Student: How does a binder grip a stretch of beta strands where charged side chains sit beside small, greasy ones? That is the problem posed by this bacterial nuclear transport factor 2 family protein.

The target sequence is: MDLRELEAIKRLKYQYLRCLDQKRWEEIATCFTEDATCSYSGGRYAFSGRAAIVDFLRKAMGAPSFHSSHRVHHPEIDFTSPTSAVGVWALEDVVIETRAQITIRGAAWYRDEYVKQDGVWRIRSTGYERTYEEHESRKDRPGLRLTASAWEKVD

The starting nanobody is: QVQLVESGGGLVQAGDSLRLSCAASGRTSSIYVVAWFRQAPGKEREFVAAIRWSTELPYYADSVRGRFTISKDNAKNTVNLRMNSLKSEDTAIYYCAASTNMGIKYLILAEDYDYWGQGTQVTVSS

Predicted complex (target, then binder):
Amino acid sequence: MDLRELEAIKRLKYQYLRCLDQKRWEEIATCFTEDATCSYSGGRYAFSGRAAIVDFLRKAMGAPSFHSSHRVHHPEIDFTSPTSAVGVWALEDVVIETRAQITIRGAAWYRDEYVKQDGVWRIRSTGYERTYEEHESRKDRPGLRLTASAWEKVD
Amino acid sequence: QVQLVESGGGLVQAGDSLRLSCAASGRTSSIYVVAWFRQAPGKEREFVAAIRWSTELPYYADSVRGRFTISKDNAKNTVNLRMNSLKSEDTAIYYCAASTNMGIKYLILAEDYDYWGQGTQVTVSS
Repeated sequence: MDLRELEAIKRLKYQYLRCLDQKRWEEIATCFTEDATCSYSGGRYAFSGRAAIVDFLRKAMGAPSFHSSHRVHHPEIDFTSPTSAVGVWALEDVVIETRAQITIRGAAWYRDEYVKQDGVWRIRSTGYERTYEEHESRKDRPGLRLTASAWEKVD
Repeated sequence: QVQLVESGGGLVQAGDSLRLSCAASGRTSSIYVVAWFRQAPGKEREFVAAIRWSTELPYYADSVRGRFTISKDNAKNTVNLRMNSLKSEDTAIYYCAASTNMGIKYLILAEDYDYWGQGTQVTVSS
């Protein structure tokens, strides 16, 4: 097992999730192969092609009212060839949507496929299925205040 | 101490579908990965698809991606290969193989698999 290649794949996944939470849509595109596919929420949102995936992510998560934190853990990564690998990751995420006044919490499992193109690892396929997901109205908690946001003014 | 028996091969027409099965017995709890390989006359054995035993994460050779599906039936300890849109170049003896070694180098390397079935013939006529 080549530990440098393993760490490169981990950094790719970390970059993808950081870009997602920081709304870096141009940079997130570089994480994908041109022909990448995705299957989010167990296939409810599935797209083929890098441009289609990035367009979806920008529309779904780009609003200033949308706040996300995606955390992944304990990956199991298998190299399939010198230039390809597959991986499973645990996901725990929180979304705060201030326009809708909801908090979403959940856990899921990512199933990813990676390829190395011209010395660079990229995502060829990504997707997840939820273990659970909870929606909570923030209006039911009058003492709950969002006191900091990178995207919008807060009181 | 893992035994593998393939079944489901046969003669089909191009465009048809076929389902191969690999029944695993013995110390199946020690299986790490199961794969299908194939060998056409006069060619070297080549990787087709693999499935990680515990996570059921699949991987496919590019030549079959989108046409073949590998899956595991936990109740029967059986790995299935559903082959759709078959082509004449899919004609081969298909072998089921297993490894119990978590330190496998690459899933496509036949040398990394310790247990093999006897093979089942798939013939796709035009």

Tutor: It has to combine polar pairing with close packing. All structures and binding effects here are computed from modelled interfaces rather than measured. Numbering runs sequentially along each chain, not by an antibody scheme. Each variant is compared with its parent, the best design so far.

Student: Should Tyr59Ser, in the binder's CDR2, be considered a gain-of-binding variant?

Tutor: No, it is predicted to lose binding. Tyr59 lies against target Thr80 and Val86 and hydrogen-bonds to Ser84. Serine keeps a hydroxyl on a much shorter arm, but the variant has no reliable placement, so its contacts are unknown.

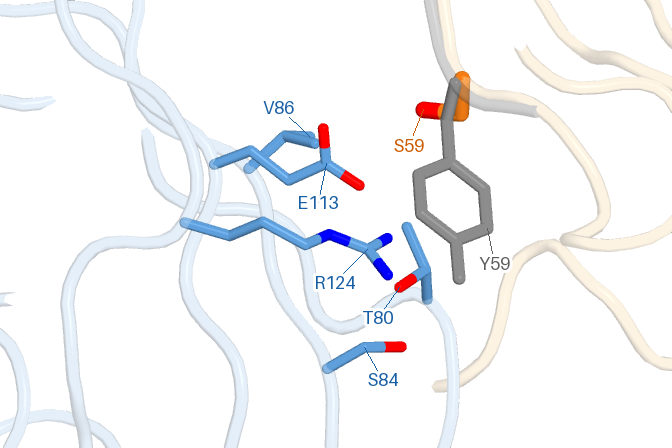
Tyr59Ser is laid onto the parent's pose near target Thr80, Ser84 and Val86, with the old side chain gray, the new one orange and target residues blue. Dashes in these pictures mark polar contacts in a single prediction; a bond that most other predictions lack is treated as absent in the text.

Student: What's the effect of Tyr106Trp, in CDR3?

Tutor: Negative, by prediction. Tyr106 rests on target Phe79, Thr80, Ser81 and Pro82, where a strand runs into a loop. The larger indole may not fit there, though the resulting complex is uncertain.

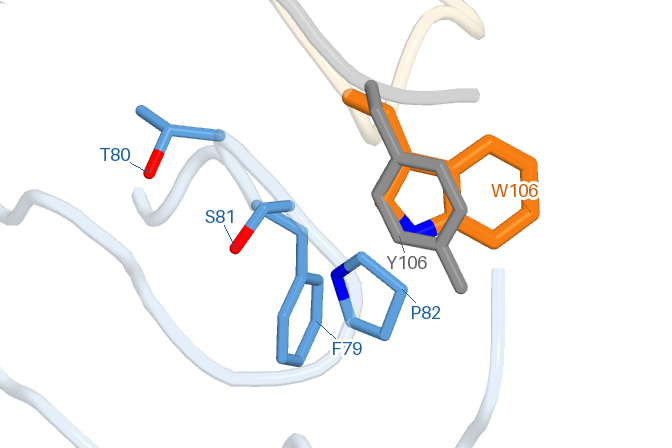
Tyr106Trp is overlaid on the parent's pose beside target Phe79 through Pro82.

Student: True or false: with Tyr106Leu, the binder no longer binds as well as the parent.

Tutor: True, it is expected to bind less well. No convincing arrangement emerges. Leucine is hydrophobic too, so the same four target residues perhaps need something more specific than grease.

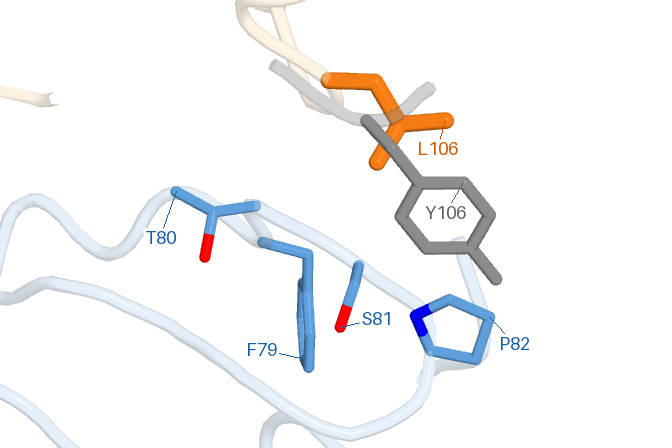
Tyr106Leu is shown with target Phe79 through Pro82.

Student: What happens to binding in the Tyr32Asn variant?

Tutor: It likely goes down, according to the model. Tyr32, in CDR1, hydrogen-bonds to target Asp78. Asparagine can also donate a hydrogen bond but may fall short, although the geometry is too doubtful to confirm that.

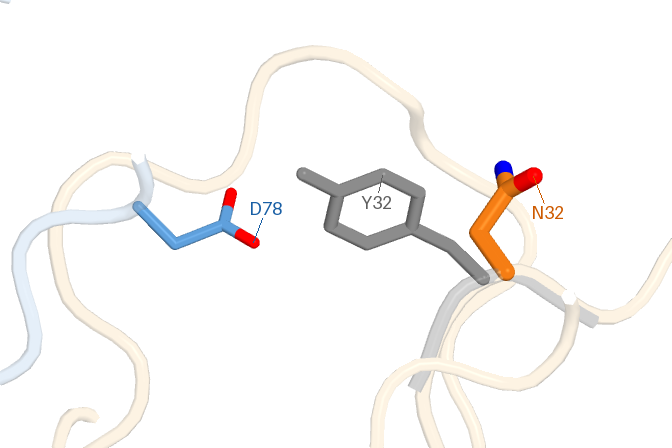
Tyr32Asn is shown with target Asp78.

Student: In what direction, if any, would Lys105Ser move binding?

Tutor: Downward, as computed. This CDR3 lysine only grazes target Phe79, and the variant cannot be placed with confidence, so the contacts don't explain the loss.

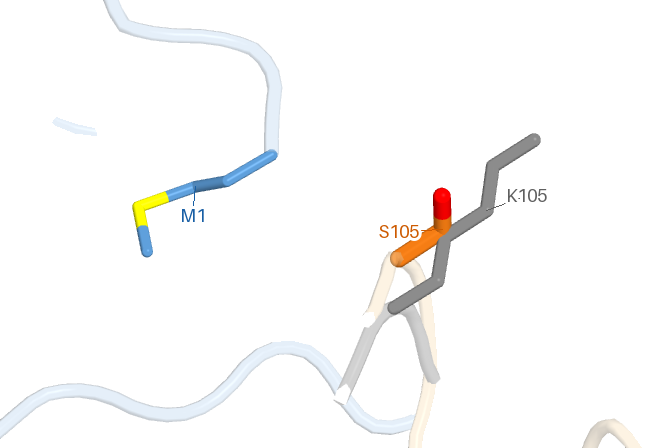
Lys105Ser is shown with target Met1.

Student: Does Arg52Leu count as a gain-of-binding variant?

Tutor: No, it loses predicted binding. Arg52, in CDR2, forms salt bridges with target Glu76 and Asp78. Uncharged leucine cannot make them, and how this variant sits is unresolved.

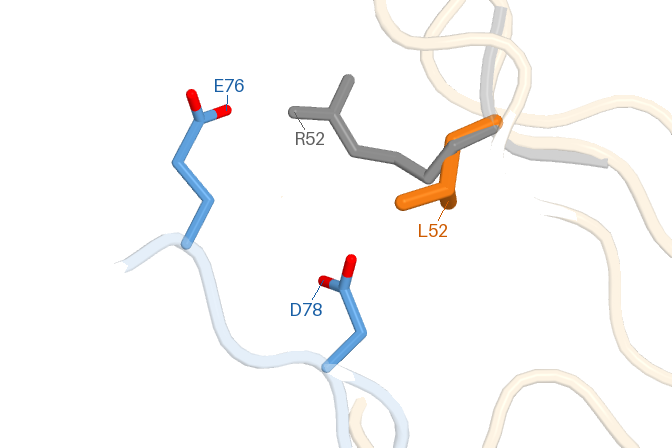
Arg52Leu is laid onto the parent's pose near target Glu76 and Asp78.

Student: What's the effect of Leu107Val?

Tutor: Negative, in the model. Leu107, in CDR3, shares a backbone hydrogen bond with target Phe79 and leans on Thr80. Valine is shorter and branches nearer the backbone, which might disturb that fit, but there is no trustworthy structure to check.

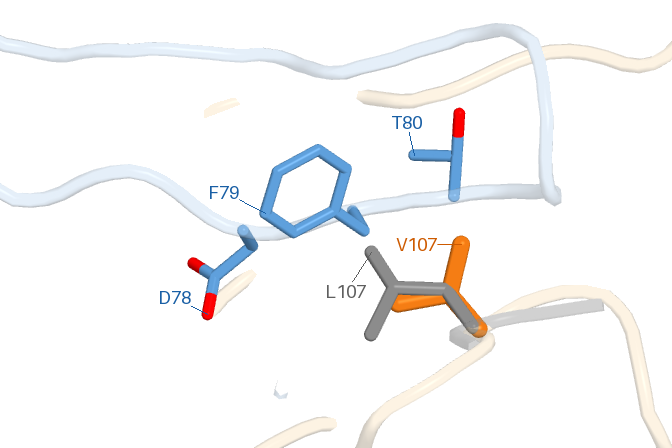
Leu107Val is overlaid on the parent's pose beside target Asp78, Phe79 and Thr80.

Student: True or false: Tyr106Phe binds less well than the parent.

Tutor: True, as predicted. Phenylalanine keeps the ring that covers target Phe79 through Pro82, yet finds no dependable position. That suggests the hydroxyl matters, though the parent's contacts don't show why.

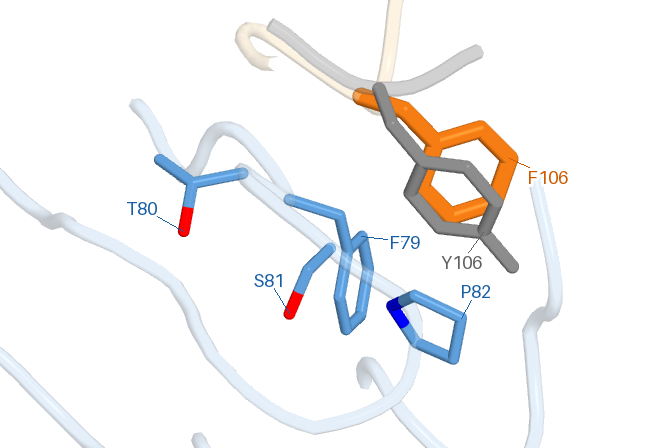
Tyr106Phe is laid onto the parent's pose with target Phe79 through Pro82.

Student: What happens to binding with Ile108Asp?

Tutor: It is expected to go down. Ile108, in CDR3, pairs backbone to backbone with target Thr80 and touches both Thr80 and Ser81. Aspartate's short arm may hold its charge awkwardly close to that pairing, though its placement is unclear. The starting design remains the parent.

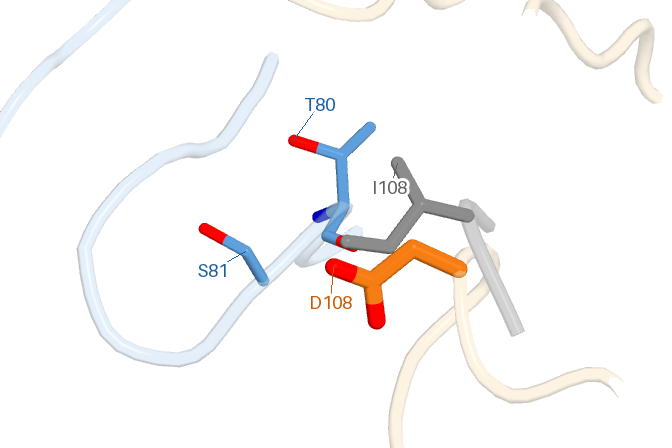
Ile108Asp is shown with target Thr80 and Ser81.

Student: Which way, if any, would Ile108Glu move binding?

Tutor: Upward, by prediction, and this variant becomes the parent. Glu108 keeps the backbone bond and packing with target Thr80, while the Ser81 contact drops away. Elsewhere, binder Tyr32 and Leu107 now press against target Asp78. Being one methylene longer than aspartate may let glutamate pack while holding its charge toward water. It makes no salt bridge, so the gain may come from how the loops settle.

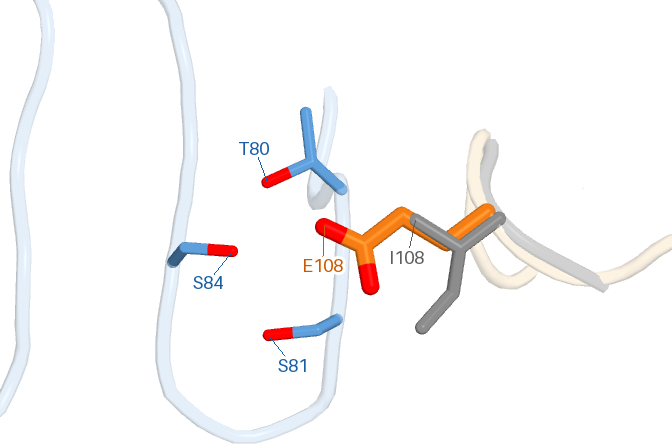
Ile108Glu is shown with target Thr80, Ser81 and Ser84.

Student: On this parent, should Arg52Leu be considered a gain of binding?

Tutor: No, the predicted effect is roughly neutral, and Arg52 stays. Leucine trades the salt bridges to target Glu76 and Asp78 for packing against Asp78, while binder Tyr32 and Leu107 lose their packing there. The same mutation hurts the starting design, so Glu108 seems to make the interface more tolerant.

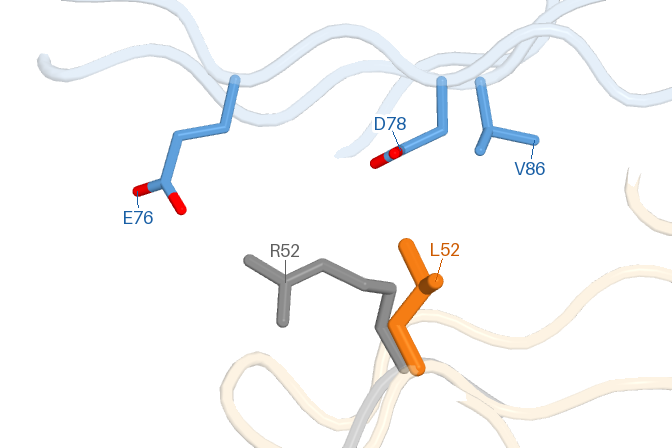
Arg52Leu is shown with target Glu76, Asp78 and Val86.

Student: How does Thr55Ile, in CDR2, affect binding?

Tutor: Positively, as modelled, and it is carried forward. The backbone hydrogen bond to target Arg111 persists, and isoleucine adds contact with Val88. Replacing a hydroxyl with hydrocarbon plausibly suits that nonpolar neighbor.

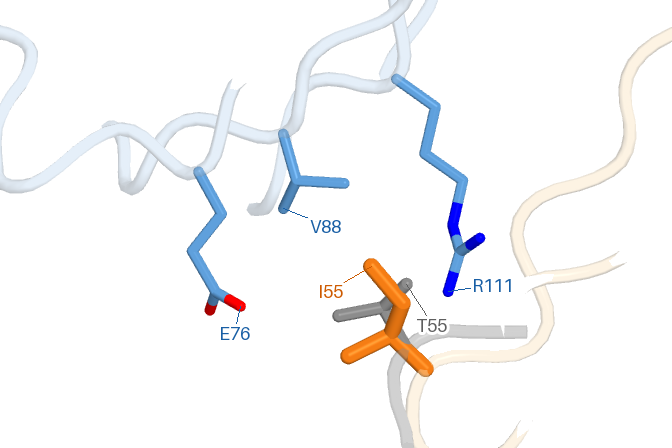
Thr55Ile is shown with target Glu76, Val88 and Arg111.

Student: True or false: with Arg52Thr, binding falls short of the parent's.

Tutor: True, it is predicted to bind far less well. Threonine loses both salt bridges and scarcely reaches target Asp78. It seemingly offers neither arginine's charge pairing nor leucine's compensating bulk.

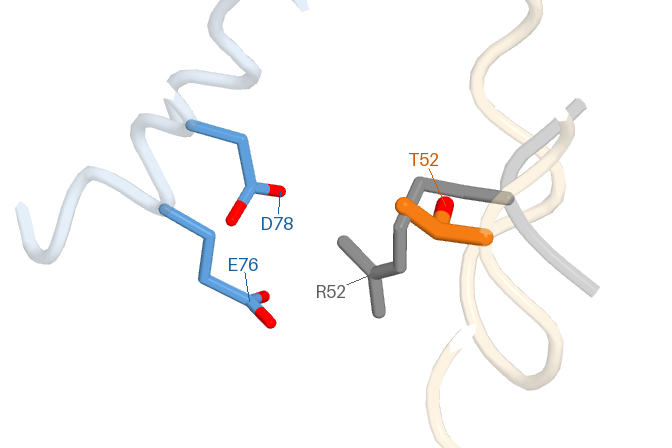
Arg52Thr is shown with target Glu76 and Asp78.

Student: What happens with Tyr59Ser, now that the parent carries Thr55Ile/Ile108Glu?

Tutor: Binding likely goes up, the model says, making this the new parent. Ser59 gives up tyrosine's hydrogen bond to target Ser84 but keeps the one this parent makes to Thr80, and still touches Thr80 and Val86. Binder Leu107 gains a backbone bond to target Thr80, while framework Phe47 and Arg65 gain packing against target Thr80 and Arg124, respectively. The smaller side chain may let the surfaces close together. Since it hurts the starting design, that benefit apparently depends on one or both earlier mutations.

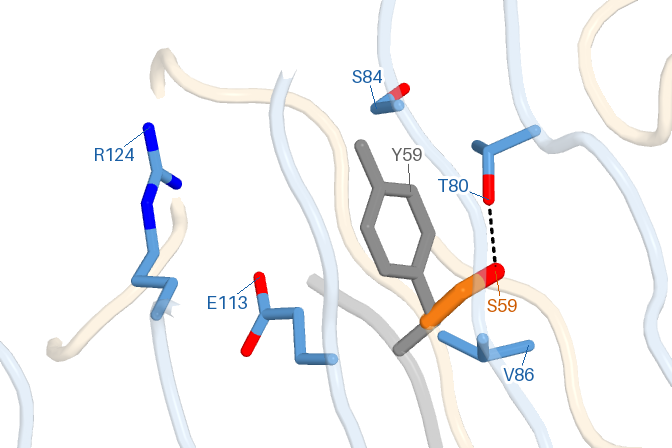
Tyr59Ser is shown with target Thr80, Ser84, Val86 and Arg124.

Student: In what direction, if any, would Ile55Val move binding?

Tutor: No direction; predicted binding about stays put, and Ile55 is retained. Valine keeps the backbone bond to target Arg111 but loses the Val88 contact. Nonpolar character may therefore matter more here than that particular contact.

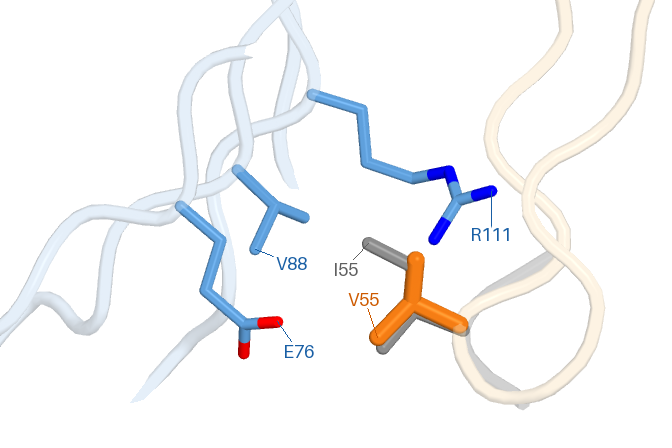
Ile55Val is shown with target Glu76, Val88 and Arg111.

Student: Is Glu56Trp, in CDR2, a gain-of-binding variant?

Tutor: No, computed binding is about the same, so Glu56 stays. Tryptophan keeps the backbone bond to target Arg111 and adds packing against it. However, binder Ile55 loses its contacts with Val88 and Arg111, and Arg52 its packing against target Asp78. The gain and losses may cancel.

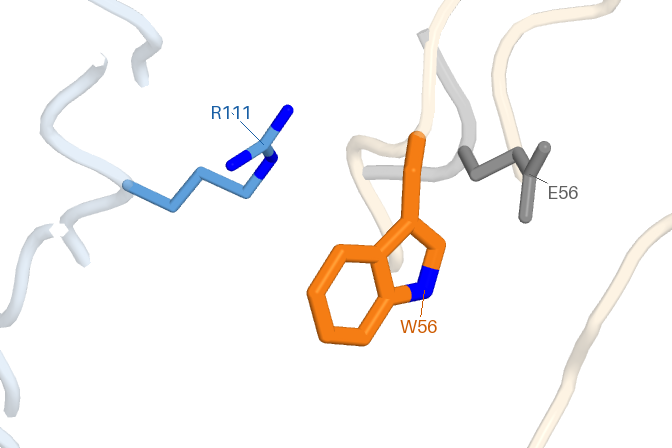
Glu56Trp is shown with target Arg111.

Student: Which design is best overall?

Tutor: Thr55Ile/Tyr59Ser/Ile108Glu, which is predicted to bind far better than the start, with a confidently modelled interface.

Its sequence is: QVQLVESGGGLVQAGDSLRLSCAASGRTSSIYVVAWFRQAPGKEREFVAAIRWSIELPSYADSVRGRFTISKDNAKNTVNLRMNSLKSEDTAIYYCAASTNMGIKYLELAEDYDYWGQGTQVTVSS

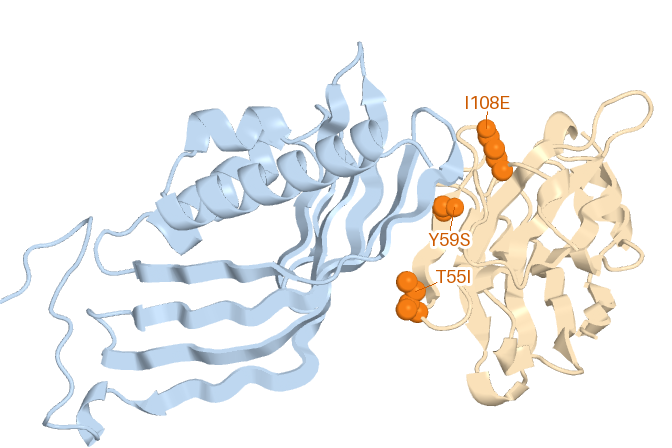
The final complex shows the target in pale blue and the binder in pale orange, with side chains that differ from the start as orange spheres.

Student: So what does this target want from a binder?

Tutor: The predictions favor a CDR3 whose backbone, at 107 and 108, pairs with target Phe79 and Thr80. They prefer tyrosine at binder 106 over tryptophan, leucine or phenylalanine, leucine at 107 over valine, and glutamate at 108 over isoleucine or aspartate. Target Glu76 and Asp78 suit binder Arg52, with Tyr32 also bonding to Asp78. Target Val88 suits nonpolar neighbors, such as binder Leu57 and isoleucine or valine at 55. Framework Asp62 and Arg65 form salt bridges with target Arg124 and Glu113, though no variant tests them.

The predictions argue strongly against threonine at 52 and, in the starting design, against Tyr32Asn and Lys105Ser. They favor a small serine at 59 with Ile55 and Glu108 in place, but not at the start, so a rejected mutation can deserve another look once the parent changes.